# Designing a minibinder for a DUF86 protein

The surface this binder covers is a mostly helical patch, with adjoining loops, on a DUF86 domain-containing protein from Phenylobacterium. It mixes hydrophobic side chains with acidic and basic ones.

Target sequence: MSSEGRGGRAATTRGALEAALRAGRRALQLVAADGMDSYLVNEERQLAVERLLLRFGEALKAVPEDVLNAVDPAQDWIGPRRFRDLAAHWYTEGLDHRLIWRALRNELPQATNAIERFLQADEPSD

Starting sequence of the 82-residue minibinder: SSFLDGLSAEELIMLTRIVEKKLWQFLHFFTDSKIKRIKASSKSKEEAKRKIEAVKDTYIEDYDALFAMKNELLREIEERAQ

Predicted structure:
């Protein structure tokens, strides 16, 4: 690989992970004070979460699988990468936000924390 | 647990990833051929909606059972790291 190609791809991958981290953190912050019942009746919050999970998944598509495996080998990255397909397909019937809530509570924190740790370990030194 | 005692650390990590993949798949229930079949075979939108909601409720129960399995796997991984 030319140094030019490696440098460009590495910078693109880091930018994609940063975008995923921002979207994931924003989704978690948005629902931080909610319980499931309050989330399930708040359509504005639900729509914002859908958009943020779309951004999260789209950003992950720009990250090579070998890098995602290095971020967290026990984490499934394919599912979240497909959020756009989910939202685009379901727009007329709505998403089941009982399942979205579970992803927000049970899966997204682990994924965002793993990305953050990876980025901190990969920080360029001054 | 004695059931998990026979698995290596690598096998536990692999199983955890498989469970994680299945948990994410519940979000995609609307692409399930069962949902499409319910829509095609139902006599009304109201009948289809009732049947689809029953499927969604089953998916919630199955998700919760599988998530409990994920927690058992993670506890075993953590215990071995001590």
């Amino acid at each position: 690989m030319s140094s030019e190609g490696r440098g460009g791809r590495a910078a693109t991958t880091r930018g994609a992970l940063e975008a995923a981290l921002r979207a994931g953190r924003r989704a978690l912050q948005l629902v931080a004070a909610d319980g499931m019942d309050s989330y399930l009746v708040n359509e504005e919050r639900q729509l914002a979460v859908e958009r943020l999970l779309l951004r999260f998944g789209e950003a992950l598509k720009a990250v090579p699988e070998d890098v995602l495996n290095a971020v967290d080998p026990a984490q499934d990255w394919i599912g979240p990468r497909r959020f756009r397909d989910l939202a685009a397909h379901w727009y007329t019937e709505g998403l089941d936000h009982r399942l979205i809530w579970r992803a927000l509570r049970n899966e997204l924190p682990q994924a965002t924390n793993a990305i953050e740790r990876f980025l901190q370990a990969d920080e360029p030194s001054d | 647990s004695s059931f998990l005692d026979g698995l290596s650390a690598e096998e536990l990590i692999m199983l955890t990833r498989i469970v994680e993949k299945k948990l994410w798949q519940f979000l995609h229930f609307f692409t399930d051929s069962k949902i499409k079949r319910i829509k095609a075979s139902s006599k009304s939108k109201e009948e289809a909606k009732r049947k689809i909601e029953a499927v969604k409720d089953t998916y919630i129960e199955d998700y919760d059972a599988l998530f409990a399995m994920k927690n058992e796997l993670l506890r075993e991984i953590e215990e071995r790291a001590q």

The binder's second helix runs from the target loop around Ala74 toward target Phe83 and Leu99. Its third helix reaches target Glu93, and its fourth follows the target from Asp96 to Gln110. All structures and changes in binding here come from computation, not experiment. Each candidate makes one or more swaps in the binder and is compared with the baseline, the best design so far.

1. E20L with K56E ranks far lower than the baseline. Originally, binder Glu20 rests against target Asp76, and binder Lys56 against target Asp96. The candidate has no reliable bound structure, so its contacts are unknown. A glutamate beside Asp96 could be repelled, but the effects of the swaps cannot be separated.

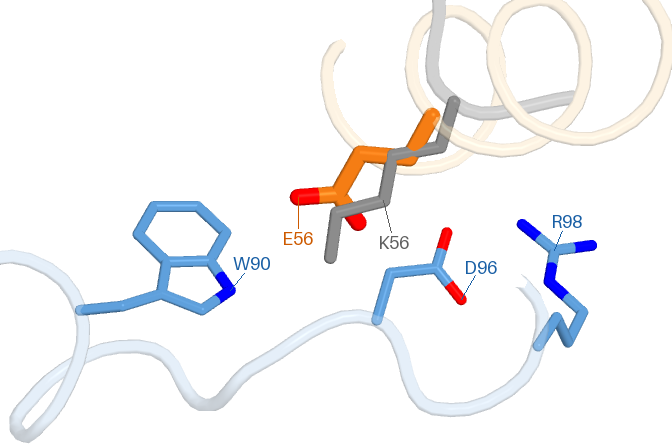
K56E overlaid on the baseline's pose, with the old side chain gray, the new one orange, and target Trp90, Asp96 and Arg98 blue. These views use one predicted model apiece and draw its polar contacts as dashes; some don't hold up in repeat predictions, and the text doesn't count them.

2. L23F, F29W and K70H together are strongly disfavored by the calculation. In the baseline, binder Leu23 touches target Glu107, and binder Phe29 has no stable partner. Binder Lys70 forms a salt bridge with Glu107 and hydrogen bonds to target Gln110 and the Asn106 backbone. Histidine, shorter and mostly neutral, probably cannot maintain that network, though no dependable model emerges to check this.

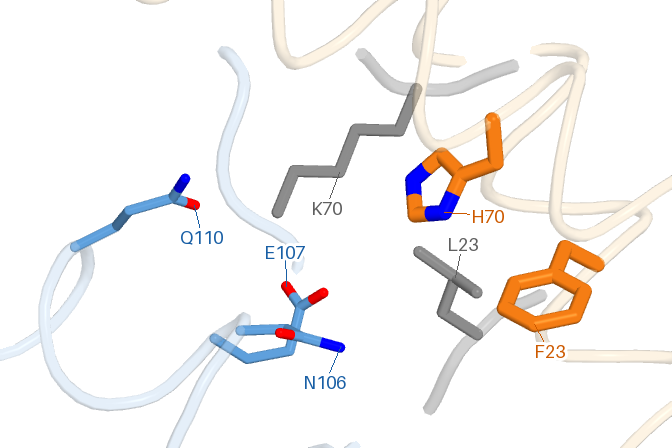
K70H and L23F overlaid near target Asn106, Glu107 and Gln110.

3. For K21Y, K70S and L74F, the predicted effect is strongly negative. Beforehand, binder Lys21 lies against target Asp76, and binder Leu74 only grazes target Gln110. The new placement is uncertain. Serine lacks the reach and charge of binder Lys70, which makes K70S a plausible cause.

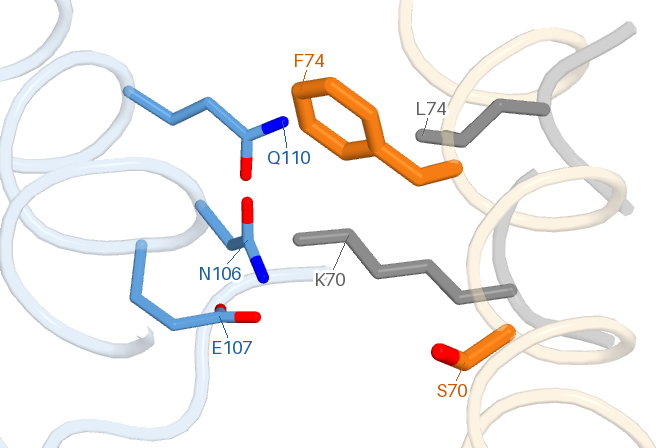
K70S and L74F overlaid near target Asn106, Glu107 and Gln110.

4. K21E with K56R ranks about level with the baseline and is not kept. Binder Glu21 stays against target Asp76 despite their like charges, while binder Arg56 trades contact with target Asp96 for a hydrogen bond to the target's Glu93 backbone. Binder Glu20 also gains a bond to the Asp76 backbone, so gains and costs may cancel.

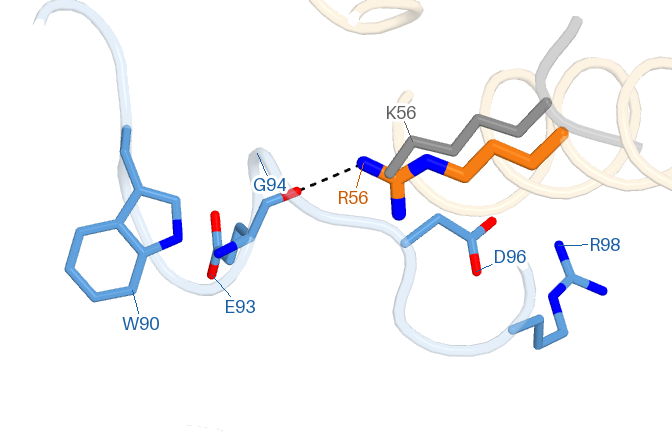
K56R with target Trp90, Glu93, Gly94, Asp96 and Arg98.

5. F30V with F67M is computed to be roughly neutral, and the baseline stays. Binder position 30 goes from brushing target His89 to brushing Asp96 and Leu99. Binder Met67 lies against target Asn106 as the phenylalanine does, suggesting that this contact does not need a ring.

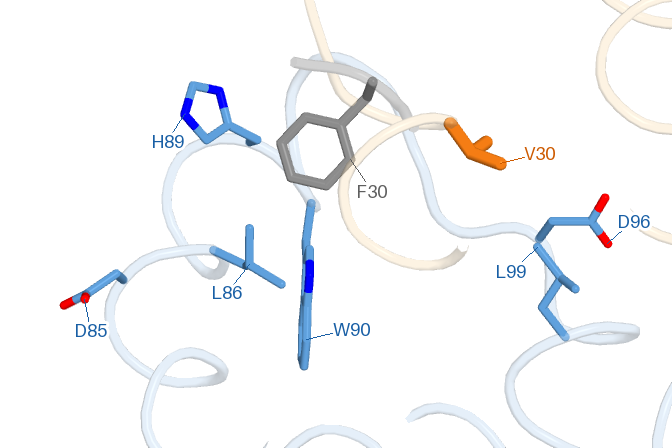
F30V with target Asp85, Leu86, His89, Trp90, Asp96 and Leu99.

6. The candidate carrying H28F, F30L and K70W ranks far lower. In the baseline, binder His28 sits against target Arg82 and Leu86, while binder Phe30 hardly reaches the target. The new contacts cannot be modelled reliably. Losing the charge of binder Lys70 is again a possible explanation, though the other swaps may contribute.

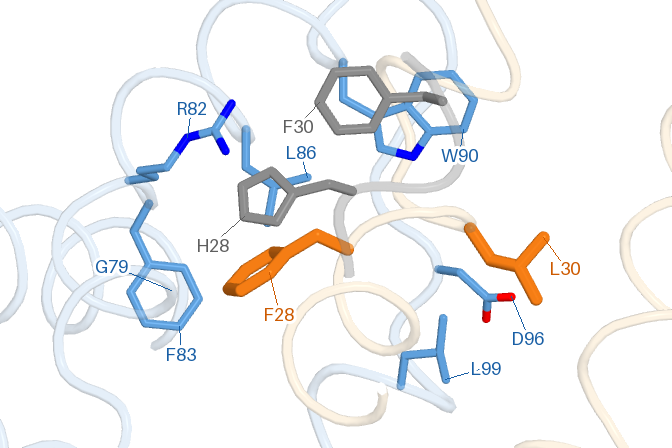
H28F and F30L overlaid near target Gly79, Arg82, Phe83, Leu86, Trp90, Asp96 and Leu99.

7. K45P with I60A is computed to be highly unfavorable, and yields no trustworthy complex. Binder Ile60 nestles against target Arg98, Leu99 and Arg102, packing that alanine would largely give up. Binder Lys45 has no lasting target contact, but proline lacks a backbone amide hydrogen and could disturb its helix. Either swap could be responsible.

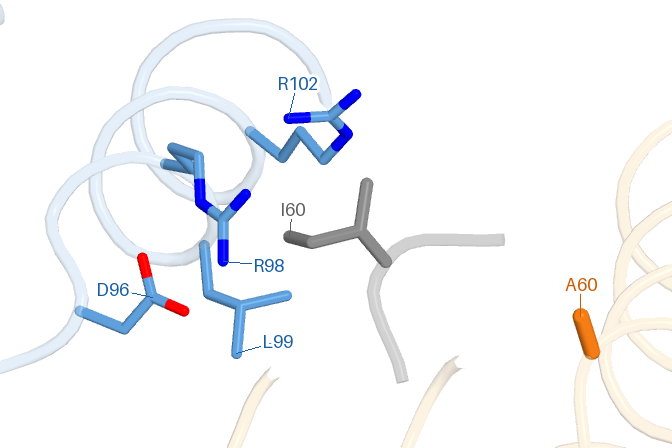
I60A overlaid near target Asp96, Arg98, Leu99 and Arg102.

8. L23F alone ranks lower. The phenylalanine still meets target Glu107, and binder Tyr63 gains a hydrogen bond to the target's Arg102 backbone. However, binder Ile13 leaves target Ala74, and binder Arg17 loses its hydrogen bond to target Asn69. The bulkier ring may nudge the second helix, loosening contacts some distance away.

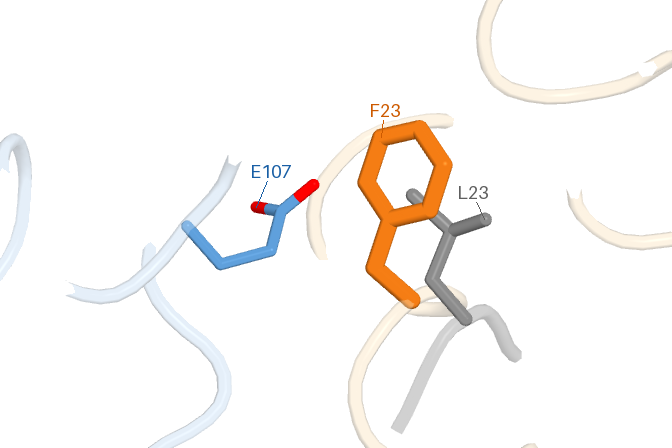
L23F beside target Glu107.

9. Y63D has a strongly negative predicted effect. Binder Tyr63 spreads over target Leu99 and Arg102 and hydrogen-bonds to Asn106. With aspartate, the binder cannot be placed with confidence. An acid near an arginine might look attractive, but it apparently cannot replace the ring's packing and reach.

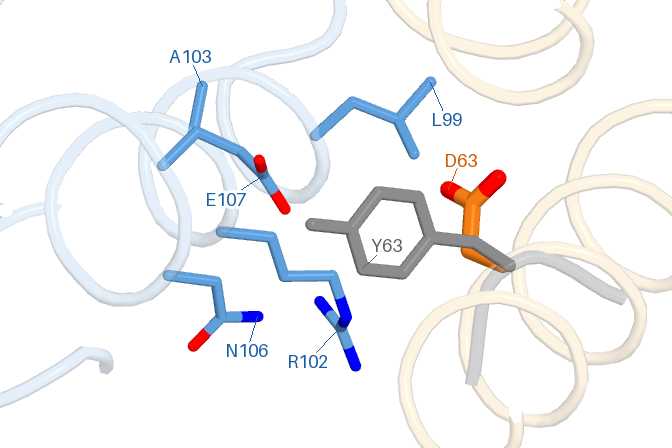
Y63D overlaid near target Leu99, Arg102, Ala103, Asn106 and Glu107.

10. D64R is heavily disfavored by the calculation. Binder Asp64 forms a salt bridge with target Arg102, so the swap would replace attraction with repulsion between positive charges. That is the likely cause, although there is no credible new structure to inspect.

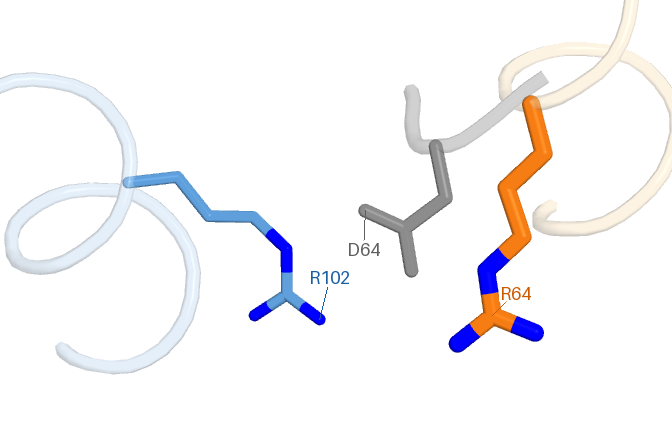
D64R overlaid near target Arg102.

11. L27I ranks higher and becomes the baseline. Binder Leu27 contacts target Phe83, Leu99 and Ile100, whereas the isoleucine settles against target Ala103. Next door, binder His28 gains packing against target Gly79 and Phe83 and a hydrogen bond to the Gly79 backbone. Isoleucine is the same size as leucine but branches nearer the backbone, which may seat the helix better.

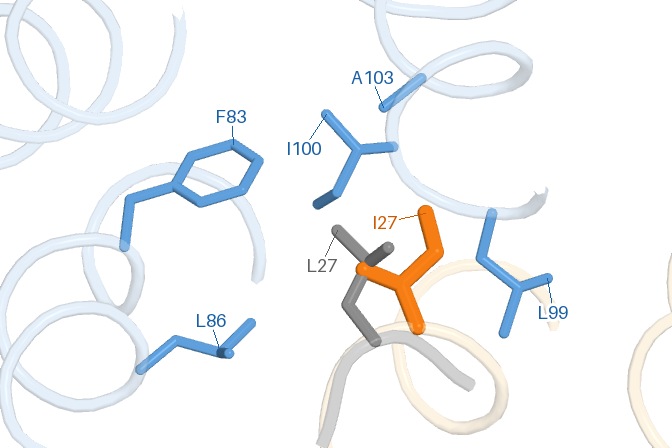
L27I with target Phe83, Leu86, Leu99, Ile100 and Ala103.

12. I13T, H28L and K39H are computed to be favorable together, and all are carried forward. Binder Thr13 keeps target Pro73 but lets go of Ala74. Binder Leu28 retains packing on target Gly79 and Phe83, a nonpolar spot that suits leucine, while giving up the Gly79 hydrogen bond and contact with Arg82 and Leu86. Binder His39 hydrogen-bonds to target Glu93 in place of a salt bridge, and binder Lys56 gains a bond to that residue's backbone. No single swap can take the credit.

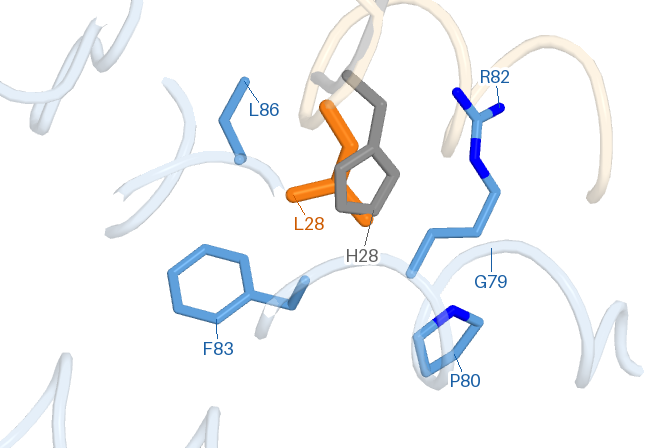
H28L with target Gly79, Pro80, Arg82, Phe83 and Leu86.

13. With Y63W, the predicted effect is negative. Tryptophan covers target Leu99, Arg102 and Asn106 but loses the hydrogen bonds that binder Tyr63 now makes to target Asn106 and Glu107. Taken with Y63D, this suggests that the site rewards both the ring and its hydroxyl.

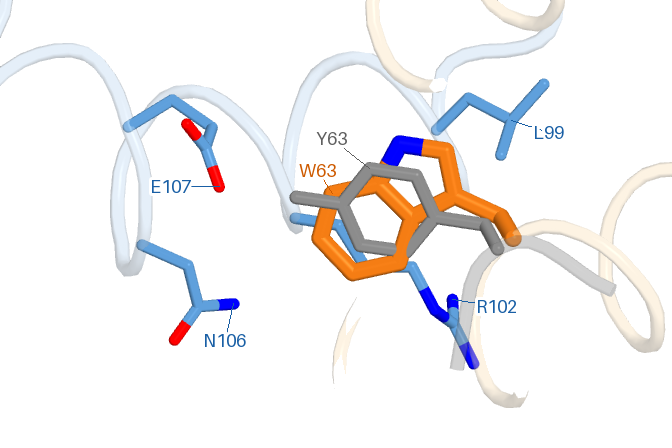
Y63W with target Leu99, Arg102, Asn106 and Glu107.

14. The combination of I35F, K56R and D64G ranks far lower. Binder position 35 moves from target Glu93 to Trp90. Binder Arg56 forms a salt bridge with target Asp96 but loses the Glu93 backbone bond and approaches the target's positive Arg98. Binder Gly64 cannot pair with target Arg102, and binder Ile60 loses its packing. The fourth helix appears to loosen, perhaps partly because glycine supports helices poorly.

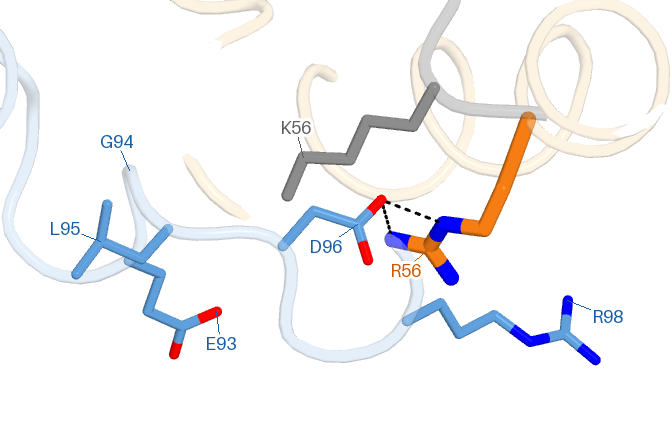
K56R with target Glu93, Gly94, Leu95, Asp96 and Arg98.

15. F30A leaves the ranking essentially unchanged and is not adopted. Alanine touches target Gly94 just as binder Phe30 does, so the ring seems to add little in this baseline.

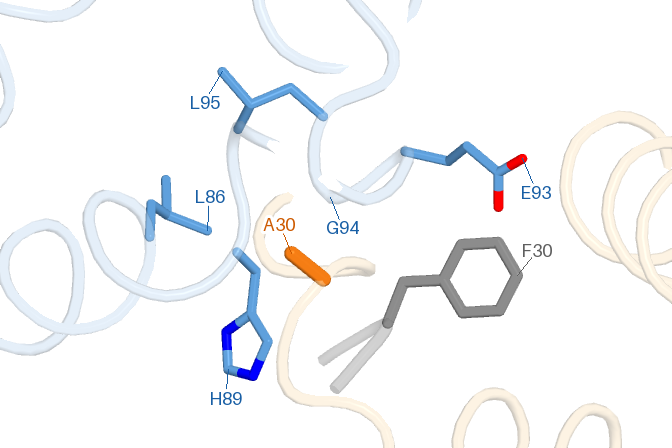
F30A with target Leu86, His89, Glu93, Gly94 and Leu95.

16. K70F is computed to be very unfavorable, with no convincing bound arrangement. Phenylalanine can supply neither the salt bridge from binder Lys70 to target Glu107 nor the hydrogen bond to target Gln110. Because this swap stands alone, it strengthens the suspicion that losing the lysine also hurts candidates 2, 3 and 6.

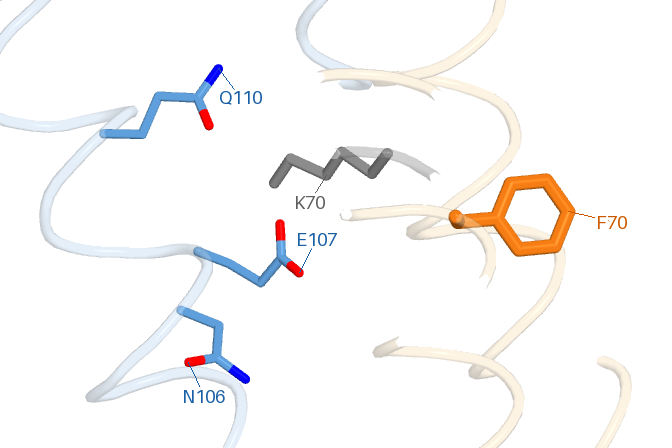
K70F overlaid near target Asn106, Glu107 and Gln110.

17. Together, W24H, F30T and D32L are strongly disfavored. In the baseline, binder Trp24 spans target Asp76, Gly79, Pro80, Ala103 and Glu107, while binder Asp32, in a loop, has no regular partner. The new contacts are uncertain. Since position 30 tolerates smaller residues in other candidates, losing the broad tryptophan ring is a reasonable suspect, but the loop swap may also matter.

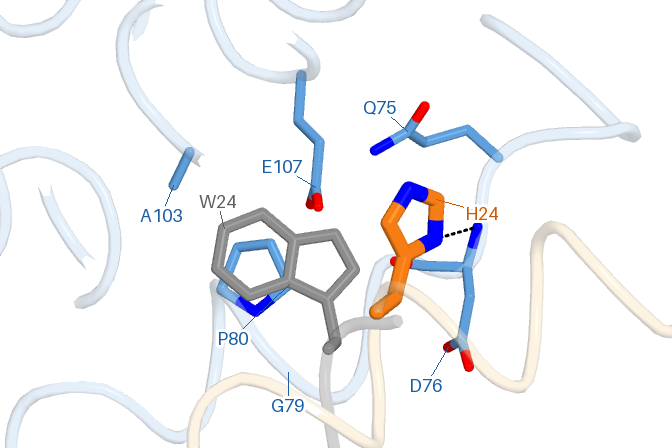
W24H with target Gln75, Asp76, Gly79, Pro80, Ala103 and Glu107.

18. D32Y with I60V ranks far lower. Binder Tyr32 gains a hydrogen bond to target Arg82 and contact with Leu86, while binder Val60 keeps target Arg98 and Leu99 but no longer reaches Arg102. Elsewhere, binder Phe30 leaves target Gly94, and binder His39 and Lys56 lose their hydrogen bonds to target Glu93. The new contacts may come at the expense of that region.

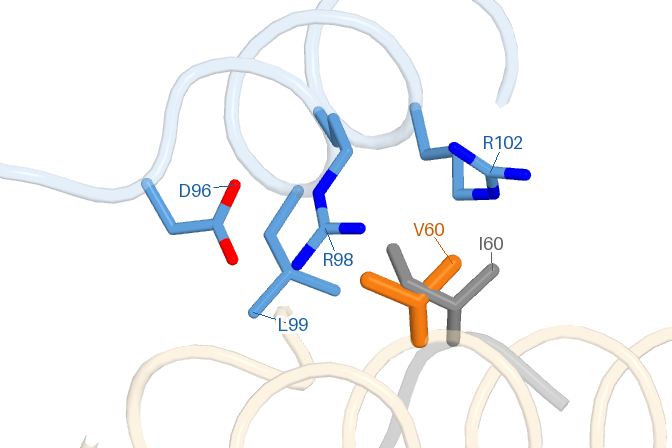
I60V with target Asp96, Arg98, Leu99 and Arg102.

19. E20N with I60V is favored by the calculation, and both swaps are kept. Binder Glu20 sits against target Asp76 and near target Glu107, an acid among acids. Neutral Asn20 instead hydrogen-bonds to the target's Ala74 backbone, and binder Tyr63 gains packing against Glu107. Binder Val60 makes the same contacts as in candidate 18, so E20N is the likelier source of the gain, though it is never tested alone.

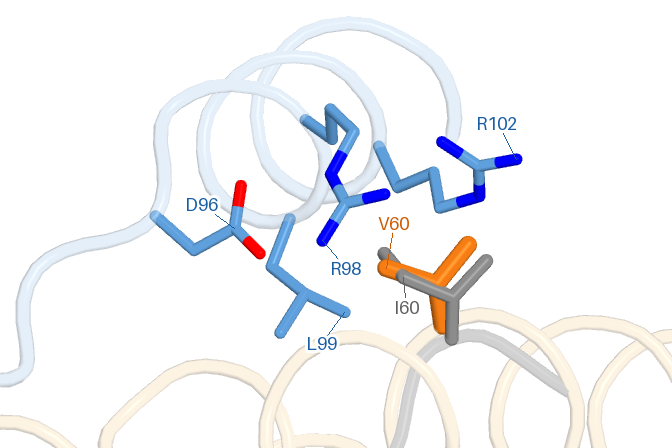
I60V beside target Asp96, Arg98, Leu99 and Arg102.

Candidate 19 is the best design overall, carrying I13T, E20N, L27I, H28L, K39H and I60V. It ranks far higher than the start, and its interface is predicted with confidence.

Final sequence: SSFLDGLSAEELTMLTRIVNKKLWQFILFFTDSKIKRIHASSKSKEEAKRKIEAVKDTYVEDYDALFAMKNELLREIEERAQ

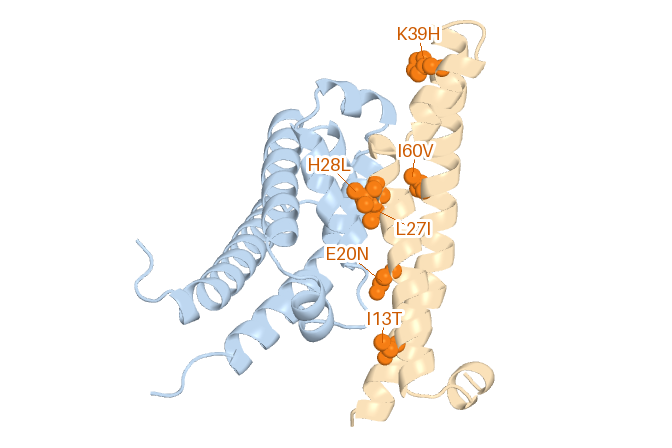
The final complex, with the target pale blue, the binder pale orange and side chains that differ from the start as orange spheres.

On the binder's fourth helix, the predictions favor matched charges around a polar aromatic ring. Single swaps give the clearest support for Lys70 opposite target Glu107 and Gln110, for Asp64 opposite target Arg102, and for Tyr63, which covers target Leu99 and Arg102 while hydrogen-bonding to Asn106 and Glu107. A branched hydrophobic residue, isoleucine or valine, suits binder position 60.

On the second helix, they favor closely fitted nonpolar side chains. Binder Trp24, Ile27 and Leu28 all meet target Phe83 in the final model. Binder Phe30 joins them there, although its ring seems dispensable in earlier baselines. With less certainty, the predictions favor a neutral hydrogen-bonding residue at binder position 20, and bonds from binder His39 and Lys56 to target Glu93.

The calculations argue against replacing binder Lys70 or Tyr63, reversing the charge at position 64, or putting a bulky ring at position 23. They also suggest checking the whole interface after each swap, because a new contact can come with losses elsewhere.